Designing a minibinder against ribonuclease P protein component 1

The target is ribonuclease P protein component 1 from an unclassified member of Candidatus Bathyarchaeota, possibly one domain of it: MTPVTAENINRHELIGLNARVSGGNNKSQKKIKGSIVAETRNTLTLSNGKKEKTVSKGEASFIFNLGGTLVEVKGKTLIGRPEDRVKKKSKRDW
The binder is a 91-residue minibinder, and the first template is: QLPFYADLKSERRQRGFQRFLDRRRNPDNPNAADLELTLLGHEARAVVRWDADRGAFRFTATDAGDVDFSQPVVVVLEDDNGNLFFLPLRQ
Every structure and every binding outcome described here is computed by a structure prediction model; none is measured.

What happens when helix 1 gives up a charge and strand 5 takes in a proline? The first candidate carries R13Q + V73P. In the template, binder R13 forms a salt bridge with target E7 and packs against target W94, while binder V73 only grazes target L70. By the model, this candidate is far less likely to bind, and the template stays. The binder no longer settles in a reliable position, so no new contacts can be read. Proline fits poorly inside a strand, which may contribute, but the two substitutions are not separated.

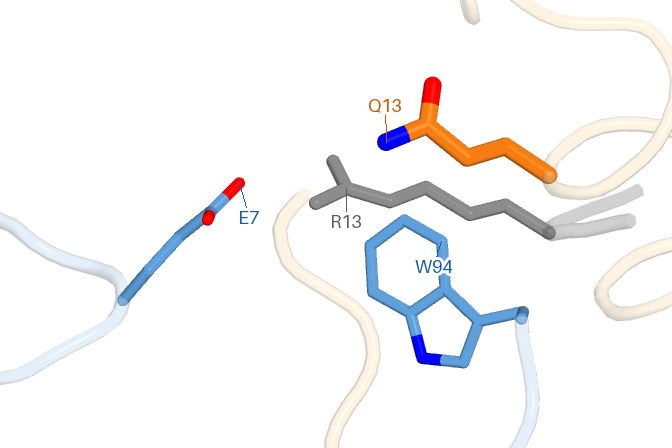
R13Q in close-up, with the old side chain gray, the new one orange and target residues E7 and W94 blue. In every panel, a dashed line is a polar contact in that particular model; the text follows the consensus of the predictions, so the two can differ.

Can a histidine stand in for a glutamine in the loop before strand 5? The substitution is Q71H, alone. The side chain of binder Q71 hydrogen-bonds to the backbone of target G68, and it also packs on target L70. The candidate is less likely to bind, by the model, so the template is kept. H71 makes only slight contact with G68, and L70 is left without its partner. Losing that hydrogen bond and that packing is the probable cost.

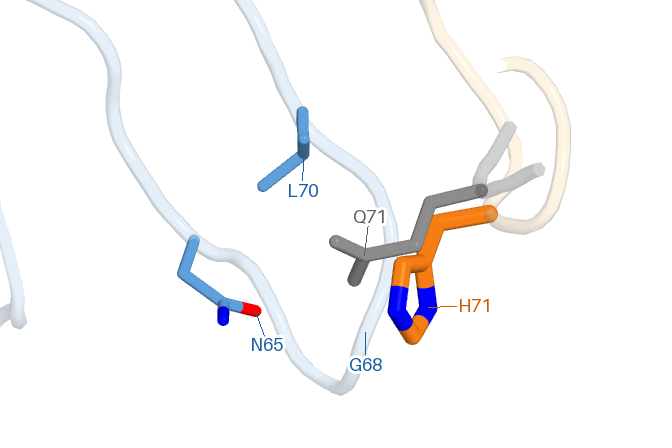
Q71H beside target residues N65, G68 and L70.

Does one extra hydroxyl matter on a ring that is already well packed? This candidate combines R19K + F86Y. Binder R19, in helix 1, has no lasting contact with the target; binder F86, in strand 6, packs on target A6, E7 and W94. By the model the pair is less likely to bind, and the template does not change. Yet Y86 keeps all three neighbors, and K19 still touches nothing for long. The contacts do not explain the drop.

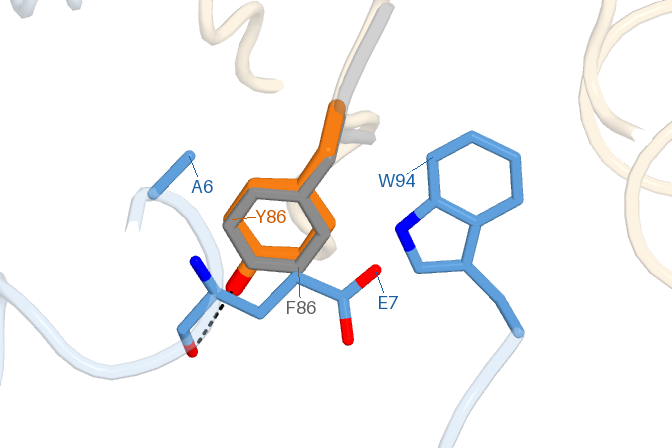
F86Y beside target residues A6, E7 and W94.

What if position 13 becomes greasy while strand 2 gains a positive charge? The substitutions are R13L + T38K. Binder R13 still has its salt bridge to target E7 and its packing on target W94; binder T38 makes only slight contact with target E72. Binding is less likely for this candidate, by the model, and the template remains. L13 now just brushes W94, and K38 lightly meets target S61 and E72. The weaker hold on W94 may be part of the loss, though the substitutions come together.

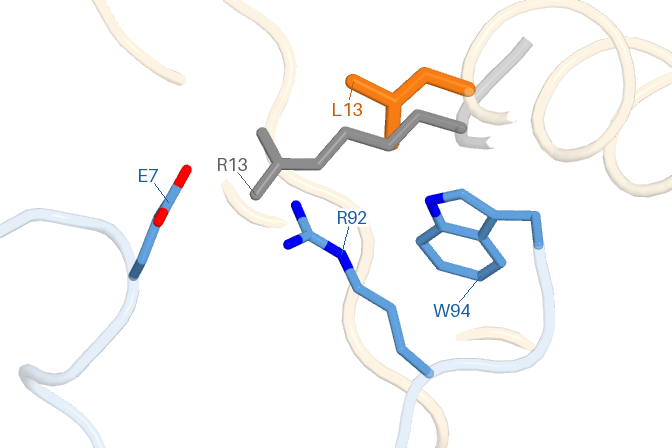
R13L beside target residues E7, R92 and W94.

How much bulk can helix 1 and the loop around position 40 take? Here the candidate is G16V + L40W + G41N. Binder G16 grazes target W94. Binder L40 packs on target I63 and L70 and makes a backbone hydrogen bond to target E72, while G41 makes backbone hydrogen bonds to target K30 and E72. The model makes this one far less likely to bind, so the template holds. It finds no dependable placement for the binder. All three new side chains are larger, and crowding is a reasonable suspicion, but no single one can be blamed.

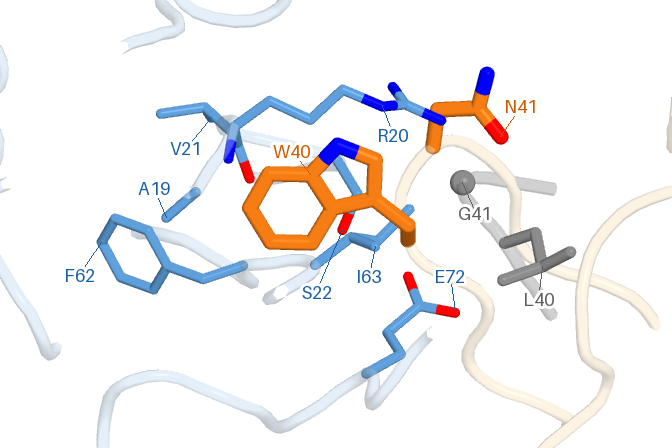
L40W and G41N, laid onto the earlier design's pose, beside target residues A19, R20, V21, S22, F62, I63 and E72.

And if the swaps are gentler, one greasy side chain for another? Take L40M + V74I. Binder L40 has the contacts just described; binder V74, in strand 5, packs on target A6 and shares backbone hydrogen bonds with target L70 and E72. This candidate is about as likely to bind as the template, by the model, and is not carried forward. M40 keeps I63 and its backbone bond but packs on E72 instead of L70. I74 keeps everything and adds target T69. The similar character of old and new side chains probably explains the small effect.

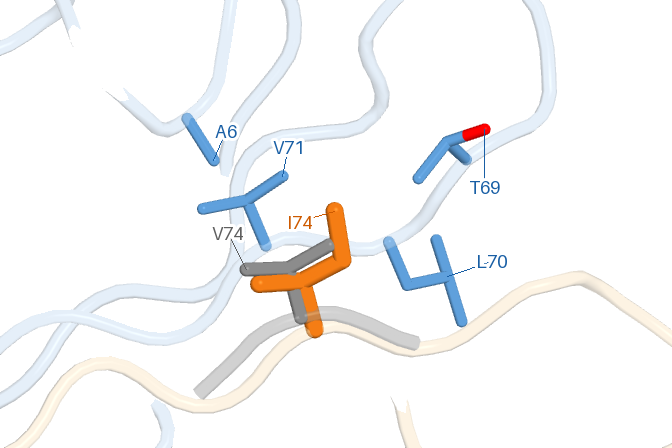
V74I beside target residues A6, T69, L70 and V71.

Do the aromatic rings of strand 6 need to be rings? The candidate P72A + F85L + F86L removes two of them. Binder P72 packs on target T69 and shares a backbone hydrogen bond with target L70; F85 packs on target W94; F86 packs on target A6, E7 and W94. By the model, binding becomes far less likely, and the template stays in place. No trustworthy pose emerges. Losing two aromatic side chains near W94 may be much of the reason, but P72A is mixed in.

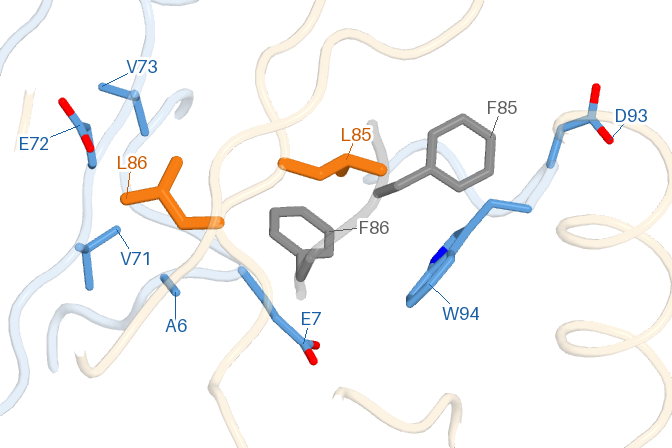
F86L and F85L, laid onto the earlier design's pose, beside target residues A6, E7, V71, E72, V73, D93 and W94.

What about positions that touch nothing? R19N + N81S changes two of them, one in helix 1 and one in the loop before strand 6; neither binder residue has a steady target contact. The model rates the candidate about as likely to bind as the template, which is retained. N19 and S81 remain without contacts, although binder R12 picks up a salt bridge with target D93. Little change is what one would expect from residues away from the interface.

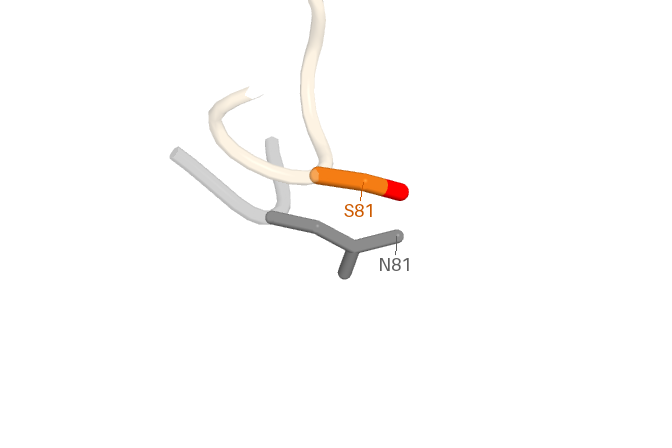
N81S, with no target residue close enough to be drawn.

Can strand 2 carry a polar ring while strand 6 gives one up? The substitutions are L39H + F85L. Binder L39 lightly touches target E72, and binder F85 packs on target W94. This candidate is less likely to bind, by the model; the template survives. H39 packs on E72 and gains a backbone hydrogen bond to it, L85 still packs on W94, and binder L84 reaches target N10. But neighboring L40 loses I63, L70 and its backbone bond to E72, which plausibly outweighs the gains.

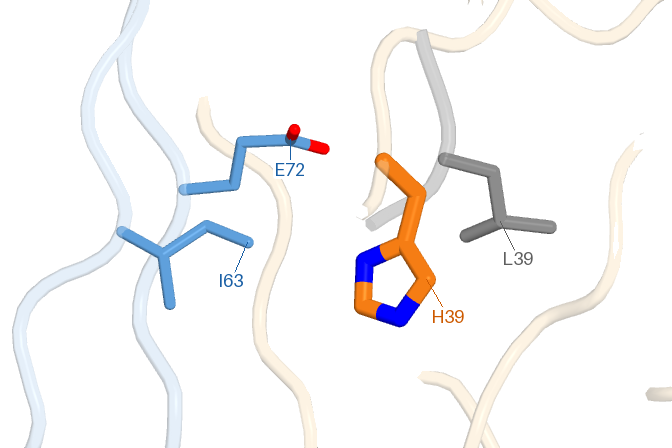
L39H beside target residues I63 and E72.

Would a much larger side chain in strand 5 find more to hold? Consider V76W + L84V. Binder V76 shares a backbone hydrogen bond with target E72 and packs on target V73; binder L84 brushes target N10, T77 and W94. Binding is far less likely, by the model, and the template is unchanged. W76 does find more: its side chain hydrogen-bonds to the backbone of target A6 and packs on I9, N10, V73 and T77. V84 only brushes D93 and W94, while binder V73 now packs on L70. The backbone bond to E72 is gone, however, perhaps because tryptophan is too big here.

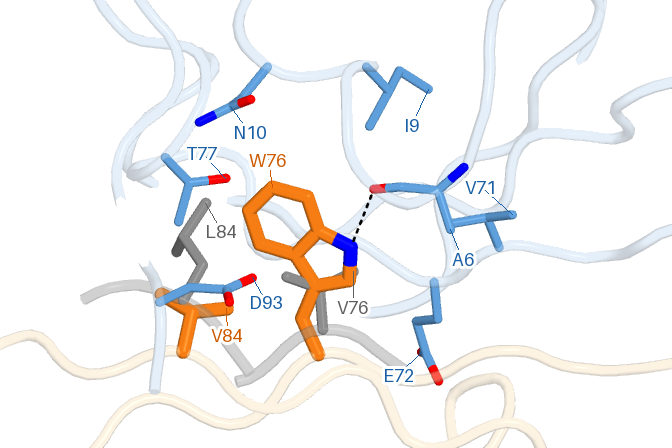
V76W and L84V beside target residues A6, I9, N10, V71, E72, T77 and D93.

What does strand 2 do with a tyrosine? T38Y comes alone, replacing a binder threonine that only skims target E72. The candidate is more likely to bind, by the model, and becomes the new template. Y38 packs on target G23, S61 and K74, and its side chain hydrogen-bonds to the backbone of G24. Binder L39 gains a backbone hydrogen bond to E72, E78 gains a hydrogen bond to T77, and G41 loses its bond to E72. A larger side chain that is both aromatic and polar probably suits this mixed patch.

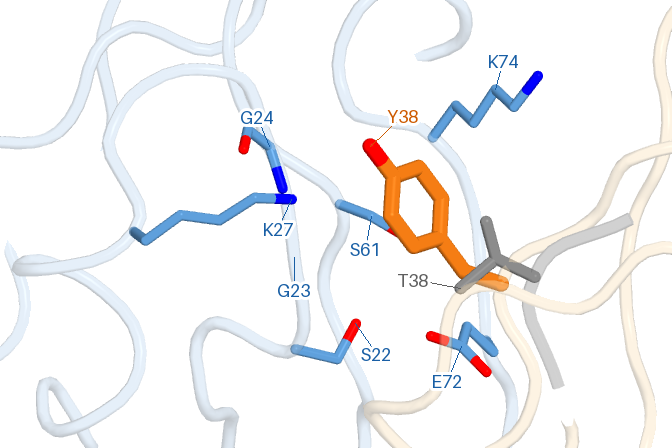
T38Y beside target residues S22, G23, G24, K27, S61, E72 and K74.

Can strand 5 use slightly longer greasy side chains? The next candidate adds V74I + V75L. Binder V74 packs on target A6 and pairs through its backbone with L70 and E72; binder V75 barely meets E72. By the model this one is more likely to bind, and both substitutions pass into the template. I74 adds T69, and L75 packs on E72. Binder L40 and G41 gain backbone hydrogen bonds to target S22, Y38 trades K74 for G24, and L39 loses its bond to E72. The added reach probably helps, though the pair is not split.

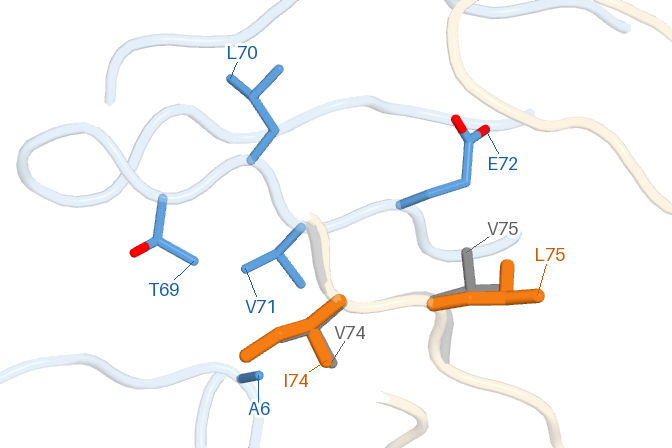
V74I and V75L beside target residues A6, T69, L70, V71 and E72.

If one ring meets W94 well, does a bigger one meet it better? The candidate is G82Y + F85W. Binder G82, in strand 6, has no steady target contact; binder F85 packs on target W94. The model finds binding far less likely, and the template stands. Again the binder's position cannot be trusted, so its contacts go unread. Both substitutions add considerable bulk, a possible cause that cannot be assigned to either.

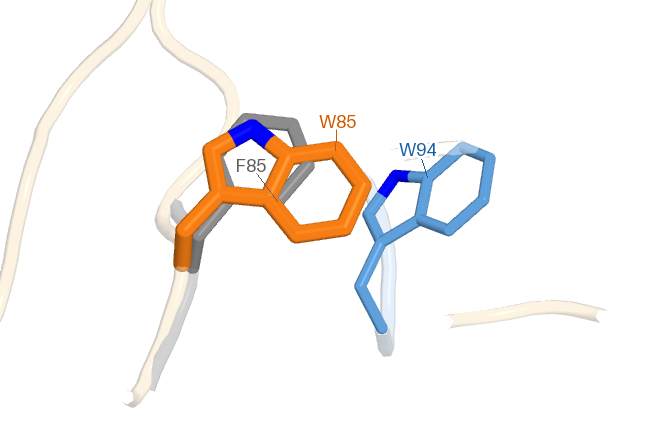
F85W beside target residue W94.

Is the salt bridge from position 13 essential? R13M + R54E + N81K removes it. Binder R13 pairs with target E7 and packs on target W94, while R54 and N81, both in loops, have no steady contact. This candidate is more likely to bind, by the model, and all three substitutions join the template. M13 still packs on W94 without the salt bridge, E54 touches nothing lasting, and K81 just grazes target K91. A nonpolar side chain may suit W94, but the gain belongs to the trio.

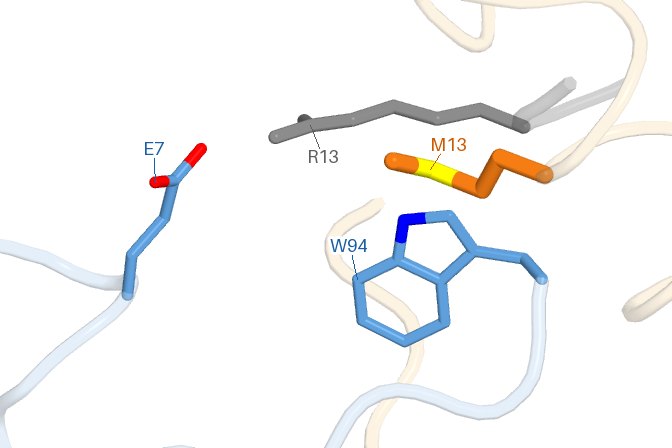
R13M beside target residues E7 and W94.

What is left if F86 loses its side chain altogether? F86G comes alone; in the current template, binder F86 packs on target A6 and E7. By the model the candidate is far less likely to bind, and the template persists. G86 only brushes those two residues. Binder E36 gains a backbone hydrogen bond to K74, Y38 packs on K74 and V76 on A6, but L40 and G41 lose their backbone bonds to S22, and L75 lets go of E72. The missing aromatic bulk is the likely cause.

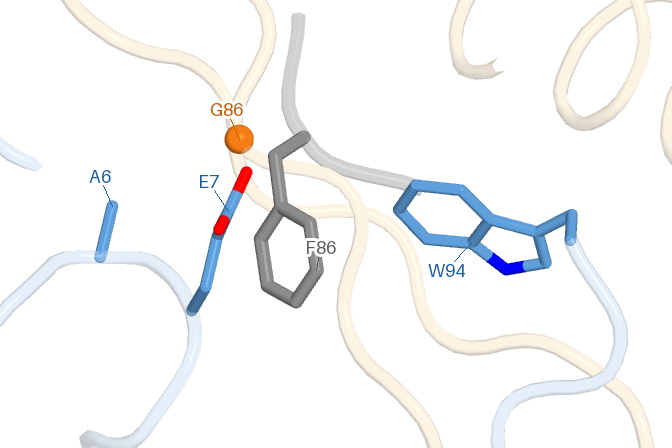
F86G beside target residues A6, E7 and W94.

Can the start of helix 1 and the loop before it be rebuilt? The substitutions are K9N + S10F + R12Y. Binder K9 lightly touches target E7, S10 has no steady contact, and R12 packs on target W94 while its side chain hydrogen-bonds to W94's backbone. Binding is far less likely, by the model, so the template is kept. N9 and F10 hold nothing steadily; Y12 packs on R92 and W94 and hydrogen-bonds to R92. Losing the bond to W94's backbone may matter, but the three are not separated.

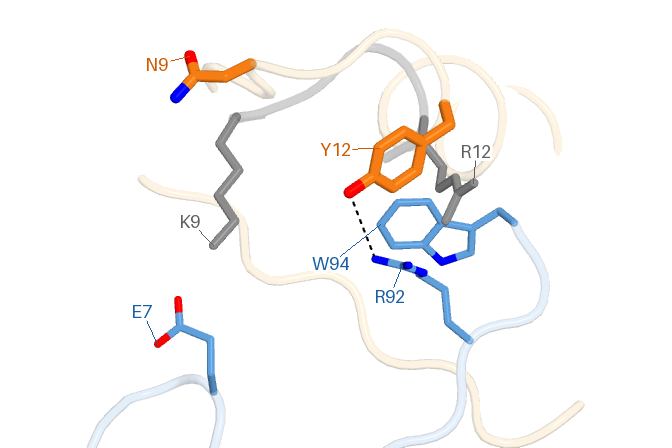
R12Y and K9N beside target residues E7, R92 and W94.

Does Y38 need its hydroxyl, and can its distant neighbors turn polar or charged? This candidate is Y38F + Q71D + F85Q. Binder Y38 packs on target G23, G24 and S61; Q71 hydrogen-bonds to G68's backbone and packs on L70; F85 packs on W94. The model makes it far less likely to bind, and the template remains. No firm pose is left to inspect. Replacing an aromatic partner of W94 with polar glutamine may hurt, yet the question about the hydroxyl stays open.

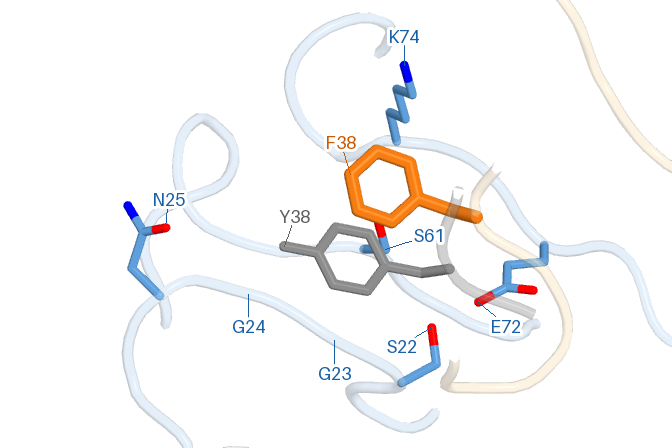
Y38F beside target residues S22, G23, G24, N25, S61, E72 and K74.

Is a flexible methionine easier to fit at position 76 than tryptophan? V76M is tested alone, where binder V76 pairs through its backbone with target E72 and packs on V73. This candidate is far less likely to bind, by the model, and the template is not replaced. M76 keeps both contacts and even adds T77, but binder E78 loses its hydrogen bond to T77, and L84 its packing on N10. Extra size at this position may disturb those neighbors.

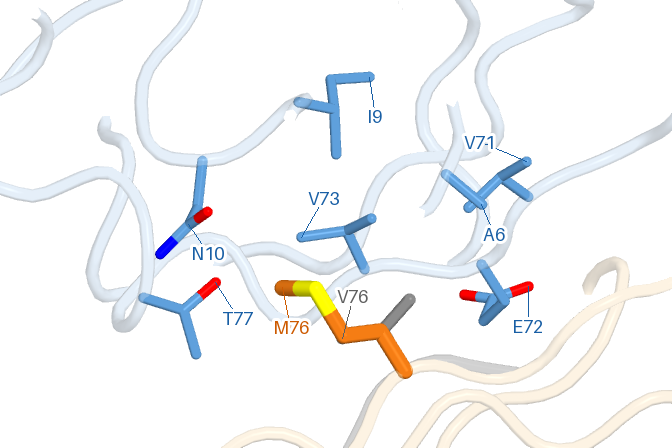
V76M beside target residues A6, I9, N10, V71, E72, V73 and T77.

That was the last candidate. The best design overall is the template that has R13M, T38Y, R54E, V74I, V75L and N81K, and by the model it is far more likely to bind than the starting design: QLPFYADLKSERMQRGFQRFLDRRRNPDNPNAADLELYLLGHEARAVVRWDADEGAFRFTATDAGDVDFSQPVILVLEDDKGNLFFLPLRQ

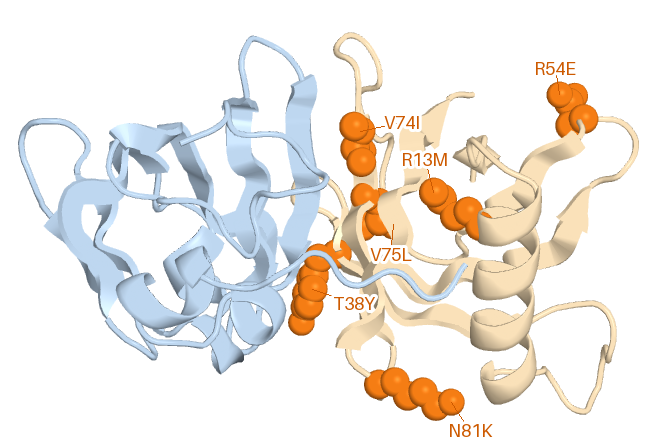
The whole final complex, with the target pale blue, the binder pale orange and the side chains that differ from the start shown as orange spheres.

So what does this target want from a binder? The predictions favor a strand 5 that pairs by backbone with target L70 and E72, with isoleucine at 74 and leucine at 75 as modest greasy additions. Position 76 is best left as valine: methionine alone is predicted to be costly, and tryptophan fares no better in company. At 71, glutamine reaches G68 and L70, and histidine does not replace it.

In strand 2, tyrosine at 38 is the clearest gain, since it was tested alone. It covers target G23, G24 and S61. Leucine at 40 and glycine at 41 add backbone hydrogen bonds around S22, K30 and E72; methionine at 40 looks tolerable, while bulkier changes there are suspect.

Around target W94, the predictions favor phenylalanine at 85, though every replacement there came with other substitutions. Phenylalanine at 86 has firmer support, because glycine alone is predicted to be far worse. At 13, a side chain that packs on W94 seems to matter more than the salt bridge to E7, with methionine faring well in its trio, and arginine at 12 is worth keeping. What to avoid, then, is proline in strand 5, extra bulk in tight places, and the loss of aromatic side chains in strand 6.